The target, a PadR family transcriptional regulator from Gemmatimonadota: MKKRLAGFEELVLLATGSLGEEAYGVTVQQRLEAETGSAVALGAVYAVLDRLERKGYVRSAWGEATPRRGGRRKRMFRVTAPGVTALRAMGRIRSRLALLHRDQT

The starting binder, an antibody Fv: VH: EVQLVESGGGLVQPGGSLRLSCATSGYTFRSPYLHWMRQAPGKGLEWVAGISTLSGTISYADSVKGRFTISVDKSKNTLYLQMNSLRAEDTAVYYCARVRYLVIGGILKISYVWGQGTLVTVSS VL: DIQMTQSPSSLSASVGDRVTITCRASQDIDSYLNWYQQKPGKAPKLLIYYASNLESGVPSRFSGSGSGTDYTLTISSLQPEDFATYYCQQYGERPYTFGAGTKVEIK

Modelled complex:
Amino acid sequence: MKKRLAGFEELVLLATGSLGEEAYGVTVQQRLEAETGSAVALGAVYAVLDRLERKGYVRSAWGEATPRRGGRRKRMFRVTAPGVTALRAMGRIRSRLALLHRDQT
Amino acid sequence: EVQLVESGGGLVQPGGSLRLSCATSGYTFRSPYLHWMRQAPGKGLEWVAGISTLSGTISYADSVKGRFTISVDKSKNTLYLQMNSLRAEDTAVYYCARVRYLVIGGILKISYVWGQGTLVTVSS
Amino acid sequence: DIQMTQSPSSLSASVGDRVTITCRASQDIDSYLNWYQQKPGKAPKLLIYYASNLESGVPSRFSGSGSGTDYTLTISSLQPEDFATYYCQQYGERPYTFGAGTKVEIK
């Protein structure tokens, strides 16, 4: 089994998976800021995305160049099949732990 | 209910131009991702171009890059495909499609709302 | 671009037969694969998403499997209404690409 996701890694992975065609550093940052209500440094997002890629949980590819960006391409991300598995494993743990709270009453 | 209606297809000579339109009824900006797809007679489906009305991001298939231009007029809720320098291999039924992205149980799902299609024939 | 090689290009089968259609991607697509059914004059209908998940309202005789580069659509017991052309589509990276299709004829 690969290492467990750190909390911020899981958030970045979830945000990336939710963005479809629009998953790149700035949009991941914007999604995280919108959902958490807190500022998120773009450099931190890229550092986590690079770490997730090294772990095999995301894959990057270069998107289309656009004239408005001086021909520069965006680095686009997708969650890999191992990344999906890791997210679902964390979801199962959370569900099991949530059931334990029901036993406290 | 969202519906998509393509128009502007027809017969054109090689090297000619056409502009396809895709009008929506009931459209809102809840799903900002719009694509053009095509299907040549007796052949499979091919993605042609896509646009995000949120970010303005545009992308094209290599086979049409430099010849086709995708655009949206938000005030008319209309998607366009300007097709220039047409070739025989561009002959196809052209569909516009609204792309829906959903995350279900950690899984990204895509699905489409399709128009009825408009035929473009490029021949001498 | 990721190329999708779909086989067979056509097949004939009887009602009740088990039908298997395959797609191979030119690179790992991480199970980002849809299966569609298309009948003449109609837009494609989604059957299976993310390789193996059945779309709501699709009969359970349809199933999908596979990972990495190799994927399979199975119809466990062919029905008369299953006469159609079937396509796979990868959505792991743009451009999203389709297989060439499999025409299923009932005899």

The site spans helical residues such as Glu10, Leu14 and Leu87, loop residues Glu21 and Glu22, and strand residues Arg59, Arg78 and Val79. Binder residues are marked HC (heavy chain) or LC (light chain), numbered sequentially along each chain; unmarked residues are the target's. All structures and binding effects here come from computation, not measurement. Each trial mutates the reference, the best design so far, beginning with the starting binder.

What do HC Gly106Asn and LC Asp30Gln do to binding?

Prediction: They impair it. One adds an amide to CDR-H3 and the other removes a charge from CDR-L1. Neither reference nor variant docks reliably, so contacts cannot explain the loss.

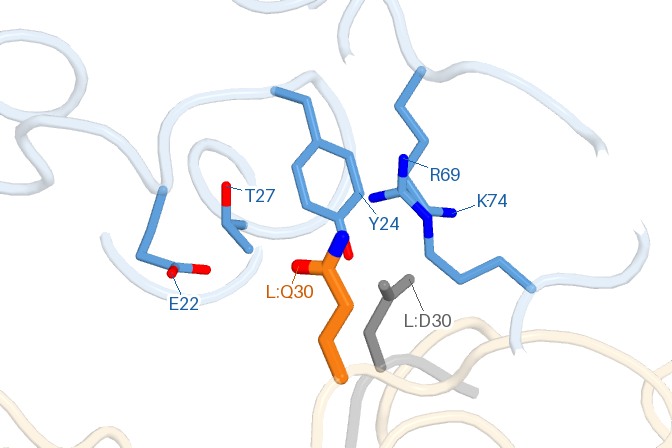
LC Asp30Gln, old binder overlaid on the new pose, with Glu22, Tyr24 and Arg69; old side chains are gray, new ones orange and target residues blue. In every panel, a dashed line is a polar contact in that particular model; the description keeps to bonds found in a majority of the models.

With LC Asp30Gln alone, is binding increased, decreased or unchanged?

Prediction: Decreased. Replacing this carboxylate with a longer, neutral amide is unfavorable by itself, though the placement remains too uncertain to say why.

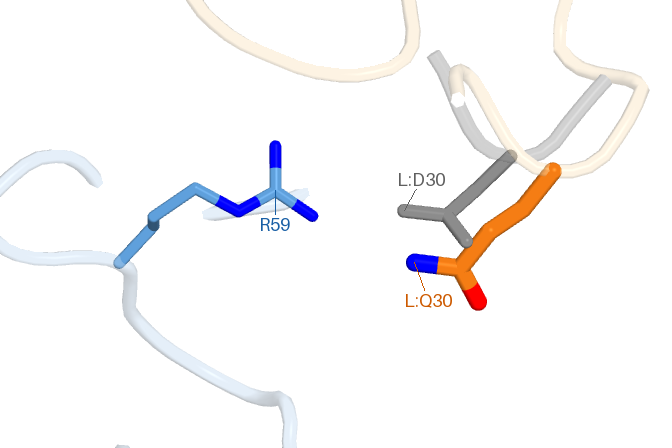
LC Asp30Gln with Arg59, old binder overlaid on the new pose.

Is binding better after HC Tyr33Asp and HC Ser59Tyr?

Prediction: No, it is worse. CDR-H1 trades a ring for an acid and CDR-H2 gains a ring, still with no dependable binding mode to interpret. The starting binder remains the reference.

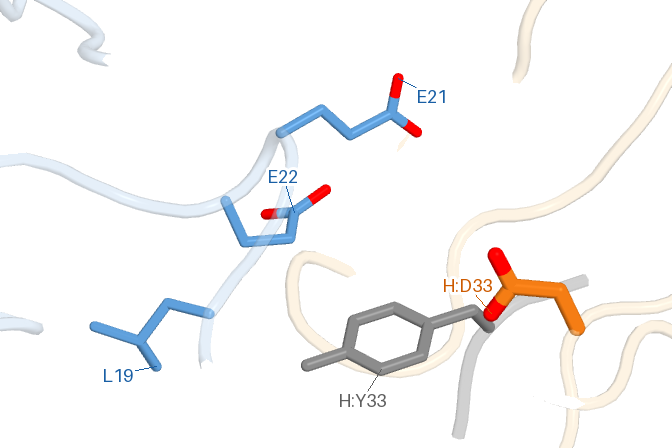
HC Tyr33Asp with Leu19, Glu21 and Glu22.

Do HC Tyr112Trp and LC Glu93Leu make a stronger binder or a weaker one?

Prediction: A far stronger one, and the new reference. A well-defined complex appears, yet neither new residue, in CDR-H3 and CDR-L3 respectively, keeps steady contact with the target. They may shape the loops, or losing an acid may ease the approach to Glu21 and Glu22; neither can be credited alone.

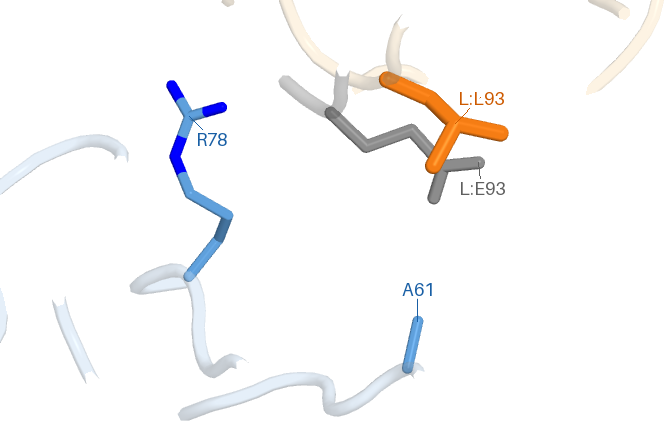
LC Glu93Leu with Ala61 and Arg78.

Do HC Tyr33Val and HC His35Lys leave binding better or worse?

Prediction: Worse. HC Tyr33 hydrogen-bonds to the Leu19 backbone and packs against Leu19, Glu21 and Glu22; valine keeps only the Glu21 packing. The lysine turns a glancing contact with Glu21 into a salt bridge, and further bridges form with Glu64 and Arg78. However, HC Tyr101 and LC Tyr91 lose their hydrogen bonds to Arg78, and LC Tyr96 its bond to Glu21. The new charge pairs apparently do not repay that disruption.

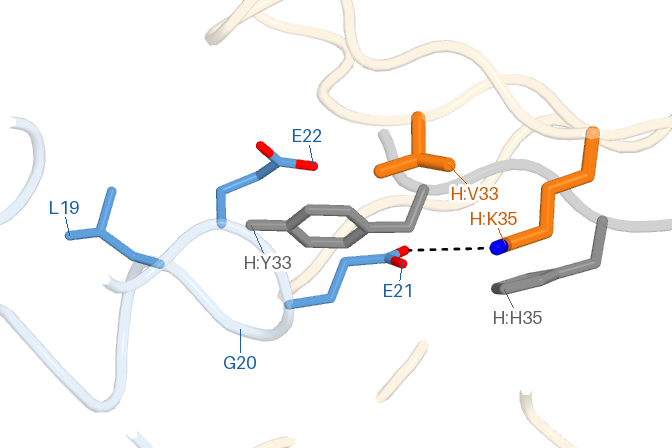
HC Tyr33Val and HC His35Lys with Leu19, Gly20, Glu21 and Glu22.

How do HC Ser52Ala and LC Tyr32Trp affect binding?

Prediction: They impair it. The alanine in CDR-H2 rests against Glu22 as serine does. The tryptophan in CDR-L1 still lies against Arg78 but loses tyrosine's hydrogen bond to the Val79 backbone, a plausible but unisolated cause.

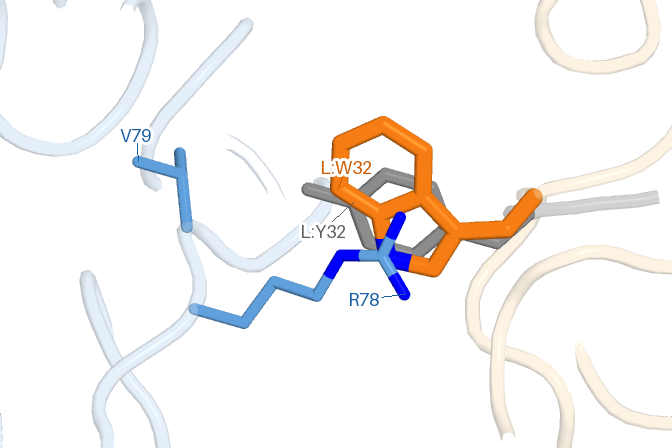
LC Tyr32Trp with Arg78 and Val79.

Does HC Ser55Asn increase binding, decrease it or leave it unchanged?

Prediction: It is essentially unchanged, and the reference stays. Asparagine preserves this CDR-H2 position's hydrogen bond to Glu22, and its backbone adds one to Arg68, without evident benefit.

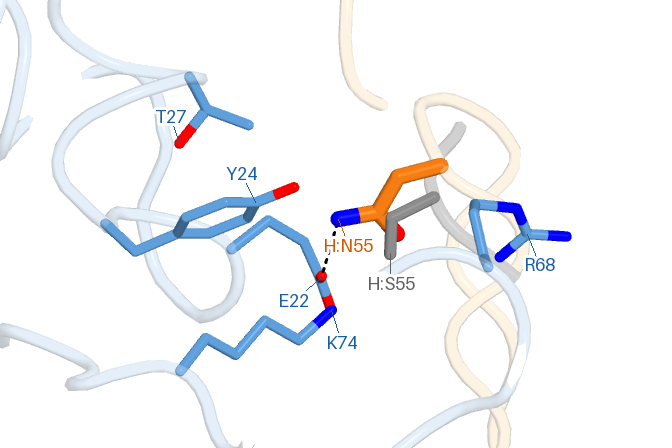
HC Ser55Asn with Glu22, Arg68 and neighboring target residues.

Is binding improved by HC Tyr33Phe and LC Arg94Tyr?

Prediction: No, it is far worse, and the complex becomes ill-defined. Phenylalanine lacks the hydroxyl available to bond with the Leu19 backbone, while tyrosine cannot replace the salt bridge from LC Arg94 to Glu21. Both remove polar partners for the same target loop, and their shares cannot be separated.

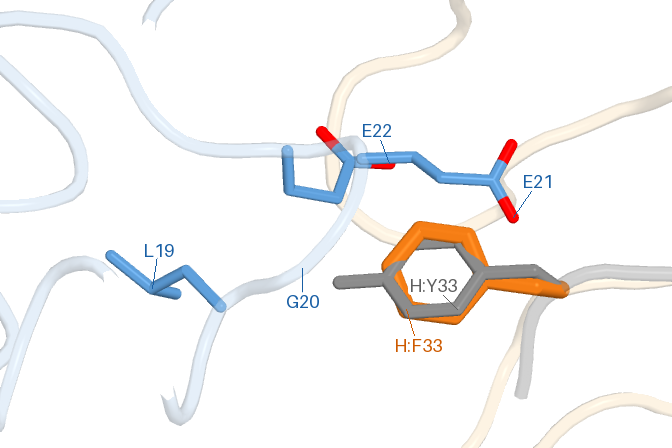
HC Tyr33Phe with Leu19, Glu21 and Glu22, variant overlaid on the reference pose.

Which describes the variant with HC Val103Leu and HC Gly106Ala, stronger or weaker?

Prediction: Weaker. Leucine packs against Leu14, as valine does. The glycine only brushes Val84, Leu87 and Arg88, and alanine likewise only grazes the helices. Extra CDR-H3 bulk brings no firm new contact, but the loss itself is unexplained.

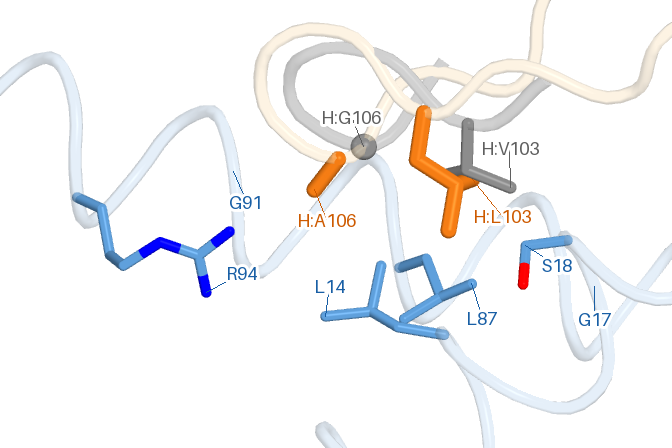
HC Val103Leu and HC Gly106Ala with Leu14, Leu87 and Gly91.

Is binding better or worse with HC Ser55Ala and HC Gly106Thr?

Prediction: Neither; it looks about equal, so the reference stands. Threonine hydrogen-bonds to the Leu87 backbone and packs against Leu87 and Gly91. Meanwhile, alanine exchanges a hydrogen bond to Glu22 for simple packing, and HC Leu108 leaves Val84. Gains and losses may cancel.

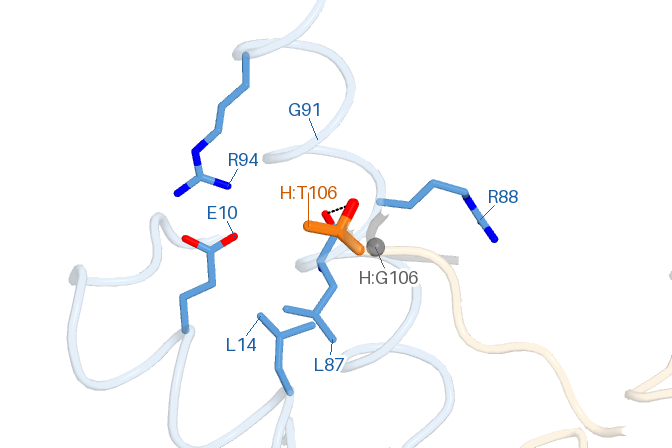
HC Gly106Thr with Glu10, Leu87 and Gly91.

What does HC Gly106Asn alone do to binding?

Prediction: It enhances binding and is carried forward. Where glycine hardly reaches the target, asparagine packs against Leu87 and Gly91 and hydrogen-bonds to both the Leu87 backbone and Glu10. Its amide seems suited to linking these helices, making a Glu10 bond that threonine lacks. The first trial included this mutation too, but with another change and in a binder without a settled pose.

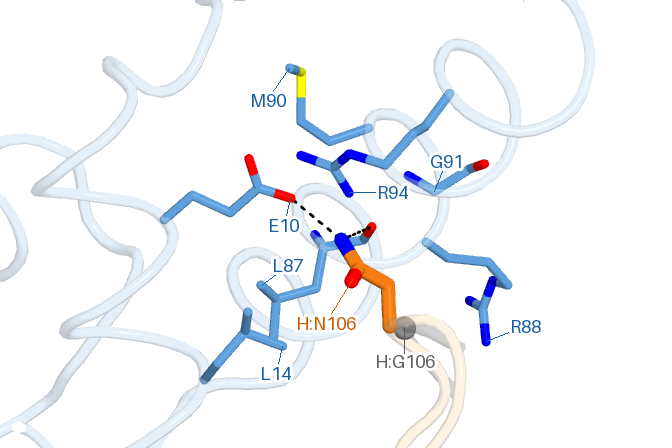
HC Gly106Asn with Glu10, Leu87 and Gly91.

How would you classify binding after HC Asn106Ile and LC Tyr32Asp?

Prediction: Greatly decreased, with no reliable docking. Isoleucine's side chain cannot hydrogen-bond to Glu10 or Leu87. Aspartate, though opposite in charge to Arg78, gives up the ring that packs there and is probably too short to reach Val79. Either loss could matter.

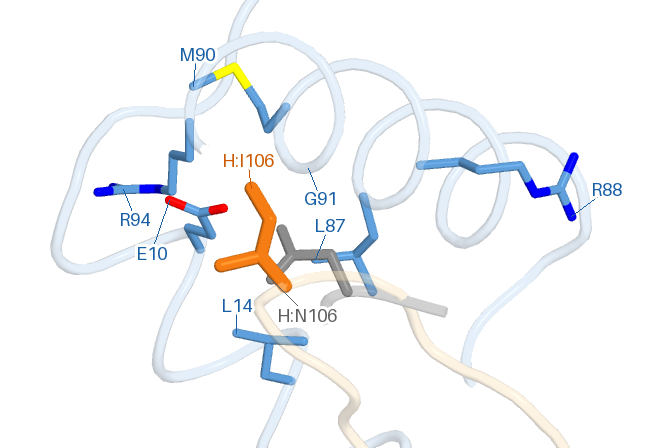
HC Asn106Ile with Glu10, Leu87 and Gly91.

Is binding better with HC Tyr101Val and LC Tyr96Glu?

Prediction: No, it is much worse, and the pose becomes uncertain. HC Tyr101 lies against Ser18 and Gly20 and hydrogen-bonds to Arg78, a span valine is unlikely to cover. LC Tyr96 packs against Glu21 and hydrogen-bonds to it, whereas glutamate would probably repel it.

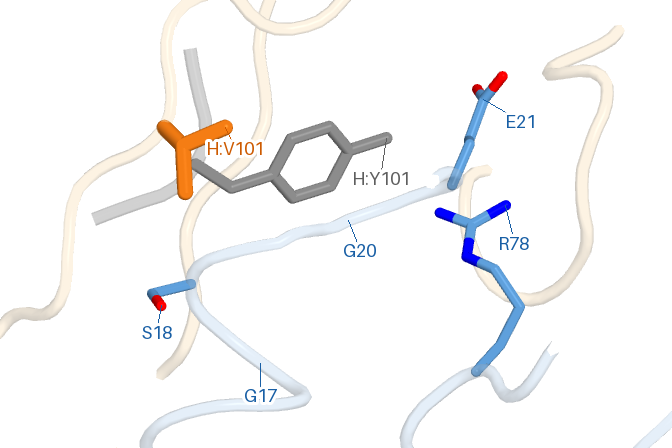
HC Tyr101Val with Ser18, Gly20 and Arg78, variant overlaid on the reference pose.

Do HC Asn106Gly and LC Tyr32Phe give a stronger or a weaker binder?

Prediction: A weaker one. Glycine makes a backbone-to-backbone hydrogen bond with Arg88 but gives up asparagine's contacts, undoing the earlier gain. Phenylalanine keeps the Arg78 packing and, like tryptophan, loses the Val79 bond, which may add to the cost.

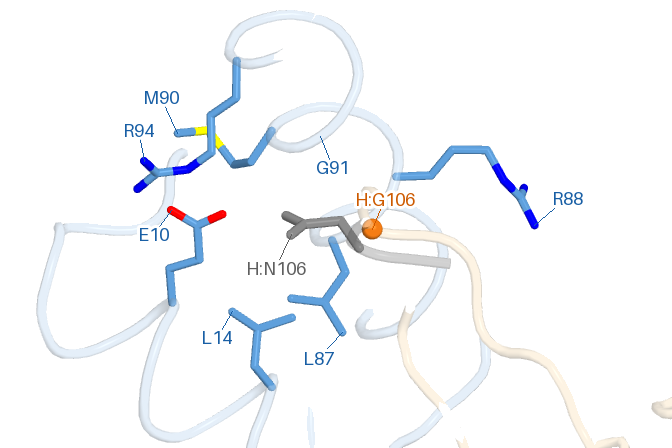
HC Asn106Gly with Glu10, Leu87 and Arg88.

Do HC Pro32Ala and HC Tyr33Ser leave the binder better or worse off?

Prediction: Better, and both enter the reference. Alanine lightly touches Glu22, where proline makes no lasting contact. Serine only skims Glu21, surrendering tyrosine's packing and its bonds to the Leu19 and Glu22 backbones. However, the backbones of HC Leu54 and HC Ser55 now hydrogen-bond to Glu22. A smaller, more flexible CDR-H1 may let CDR-H2 settle closer. Since the other replacements of HC Tyr33 accompany losses, the gain may depend on this particular pair.

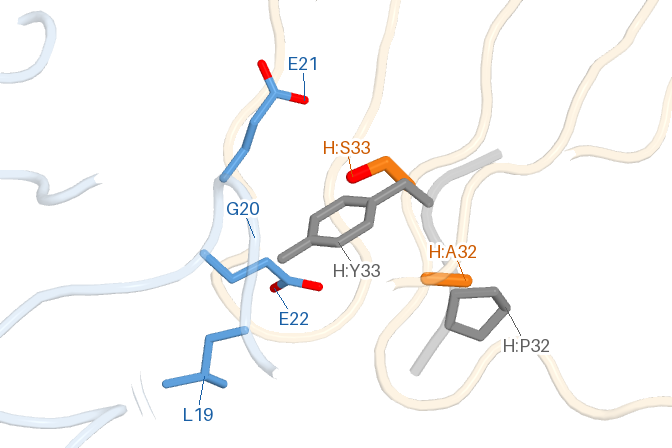
HC Pro32Ala and HC Tyr33Ser with Leu19, Gly20, Glu21 and Glu22.

What do LC Ser52Asp and LC Tyr91Leu do to binding?

Prediction: They impair it. Aspartate in CDR-L2 just reaches Arg88, where serine has no steady partner, and leucine preserves the backbone hydrogen bond to Arg78. HC Ile107 gains packing against Arg88, but LC Asp28 loses its salt bridge to Arg59, suggesting an indirect cost.

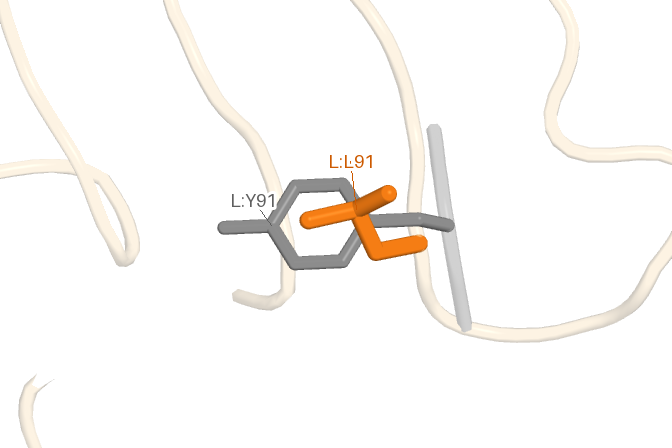
LC Tyr91Leu, with no target residue near enough to draw.

Which design is best overall?

The one carrying HC Pro32Ala, HC Tyr33Ser, HC Gly106Asn, HC Tyr112Trp and LC Glu93Leu. It has a well-defined modelled interface and is predicted to bind far better than the start.

Its sequence: VH: EVQLVESGGGLVQPGGSLRLSCATSGYTFRSASLHWMRQAPGKGLEWVAGISTLSGTISYADSVKGRFTISVDKSKNTLYLQMNSLRAEDTAVYYCARVRYLVIGNILKISWVWGQGTLVTVSS VL: DIQMTQSPSSLSASVGDRVTITCRASQDIDSYLNWYQQKPGKAPKLLIYYASNLESGVPSRFSGSGSGTDYTLTISSLQPEDFATYYCQQYGLRPYTFGAGTKVEIK

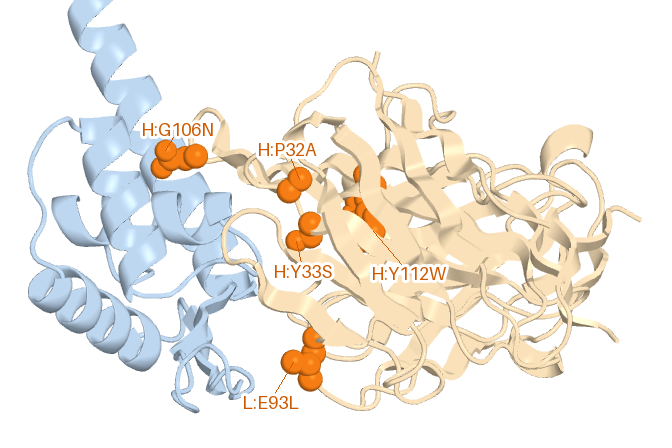
The final complex, target pale blue and binder pale orange, with side chains that differ from the start as orange spheres.

What does this target want from a binder?

Along the helices, the predictions favor a small amide at HC Asn106 to link Glu10 and Leu87, the only gain traced to a single mutation. Around it, hydrophobic HC Val103 covers Leu14, while HC Leu108 and LC Tyr50 cover Val84.

On the strands, they favor tyrosines that both pack and hydrogen-bond, HC Tyr101 and LC Tyr32, around Arg78, with acidic LC Asp28 and LC Asp30 facing Arg59. At the acidic loop, they favor basic LC Arg94 and hydrogen-bonding LC Tyr96 against Glu21, and the CDR-H2 backbone against Glu22, alongside small HC Ala32 and HC Ser33. HC Trp112 and LC Leu93 are worth keeping together despite their lack of steady contact.

The predictions, mostly from paired mutations, argue against removing the tyrosines around Arg78, stripping Glu21 of its partners, putting a hydrophobic side chain in place of HC Asn106, or adding salt bridges at the expense of existing hydrogen bonds.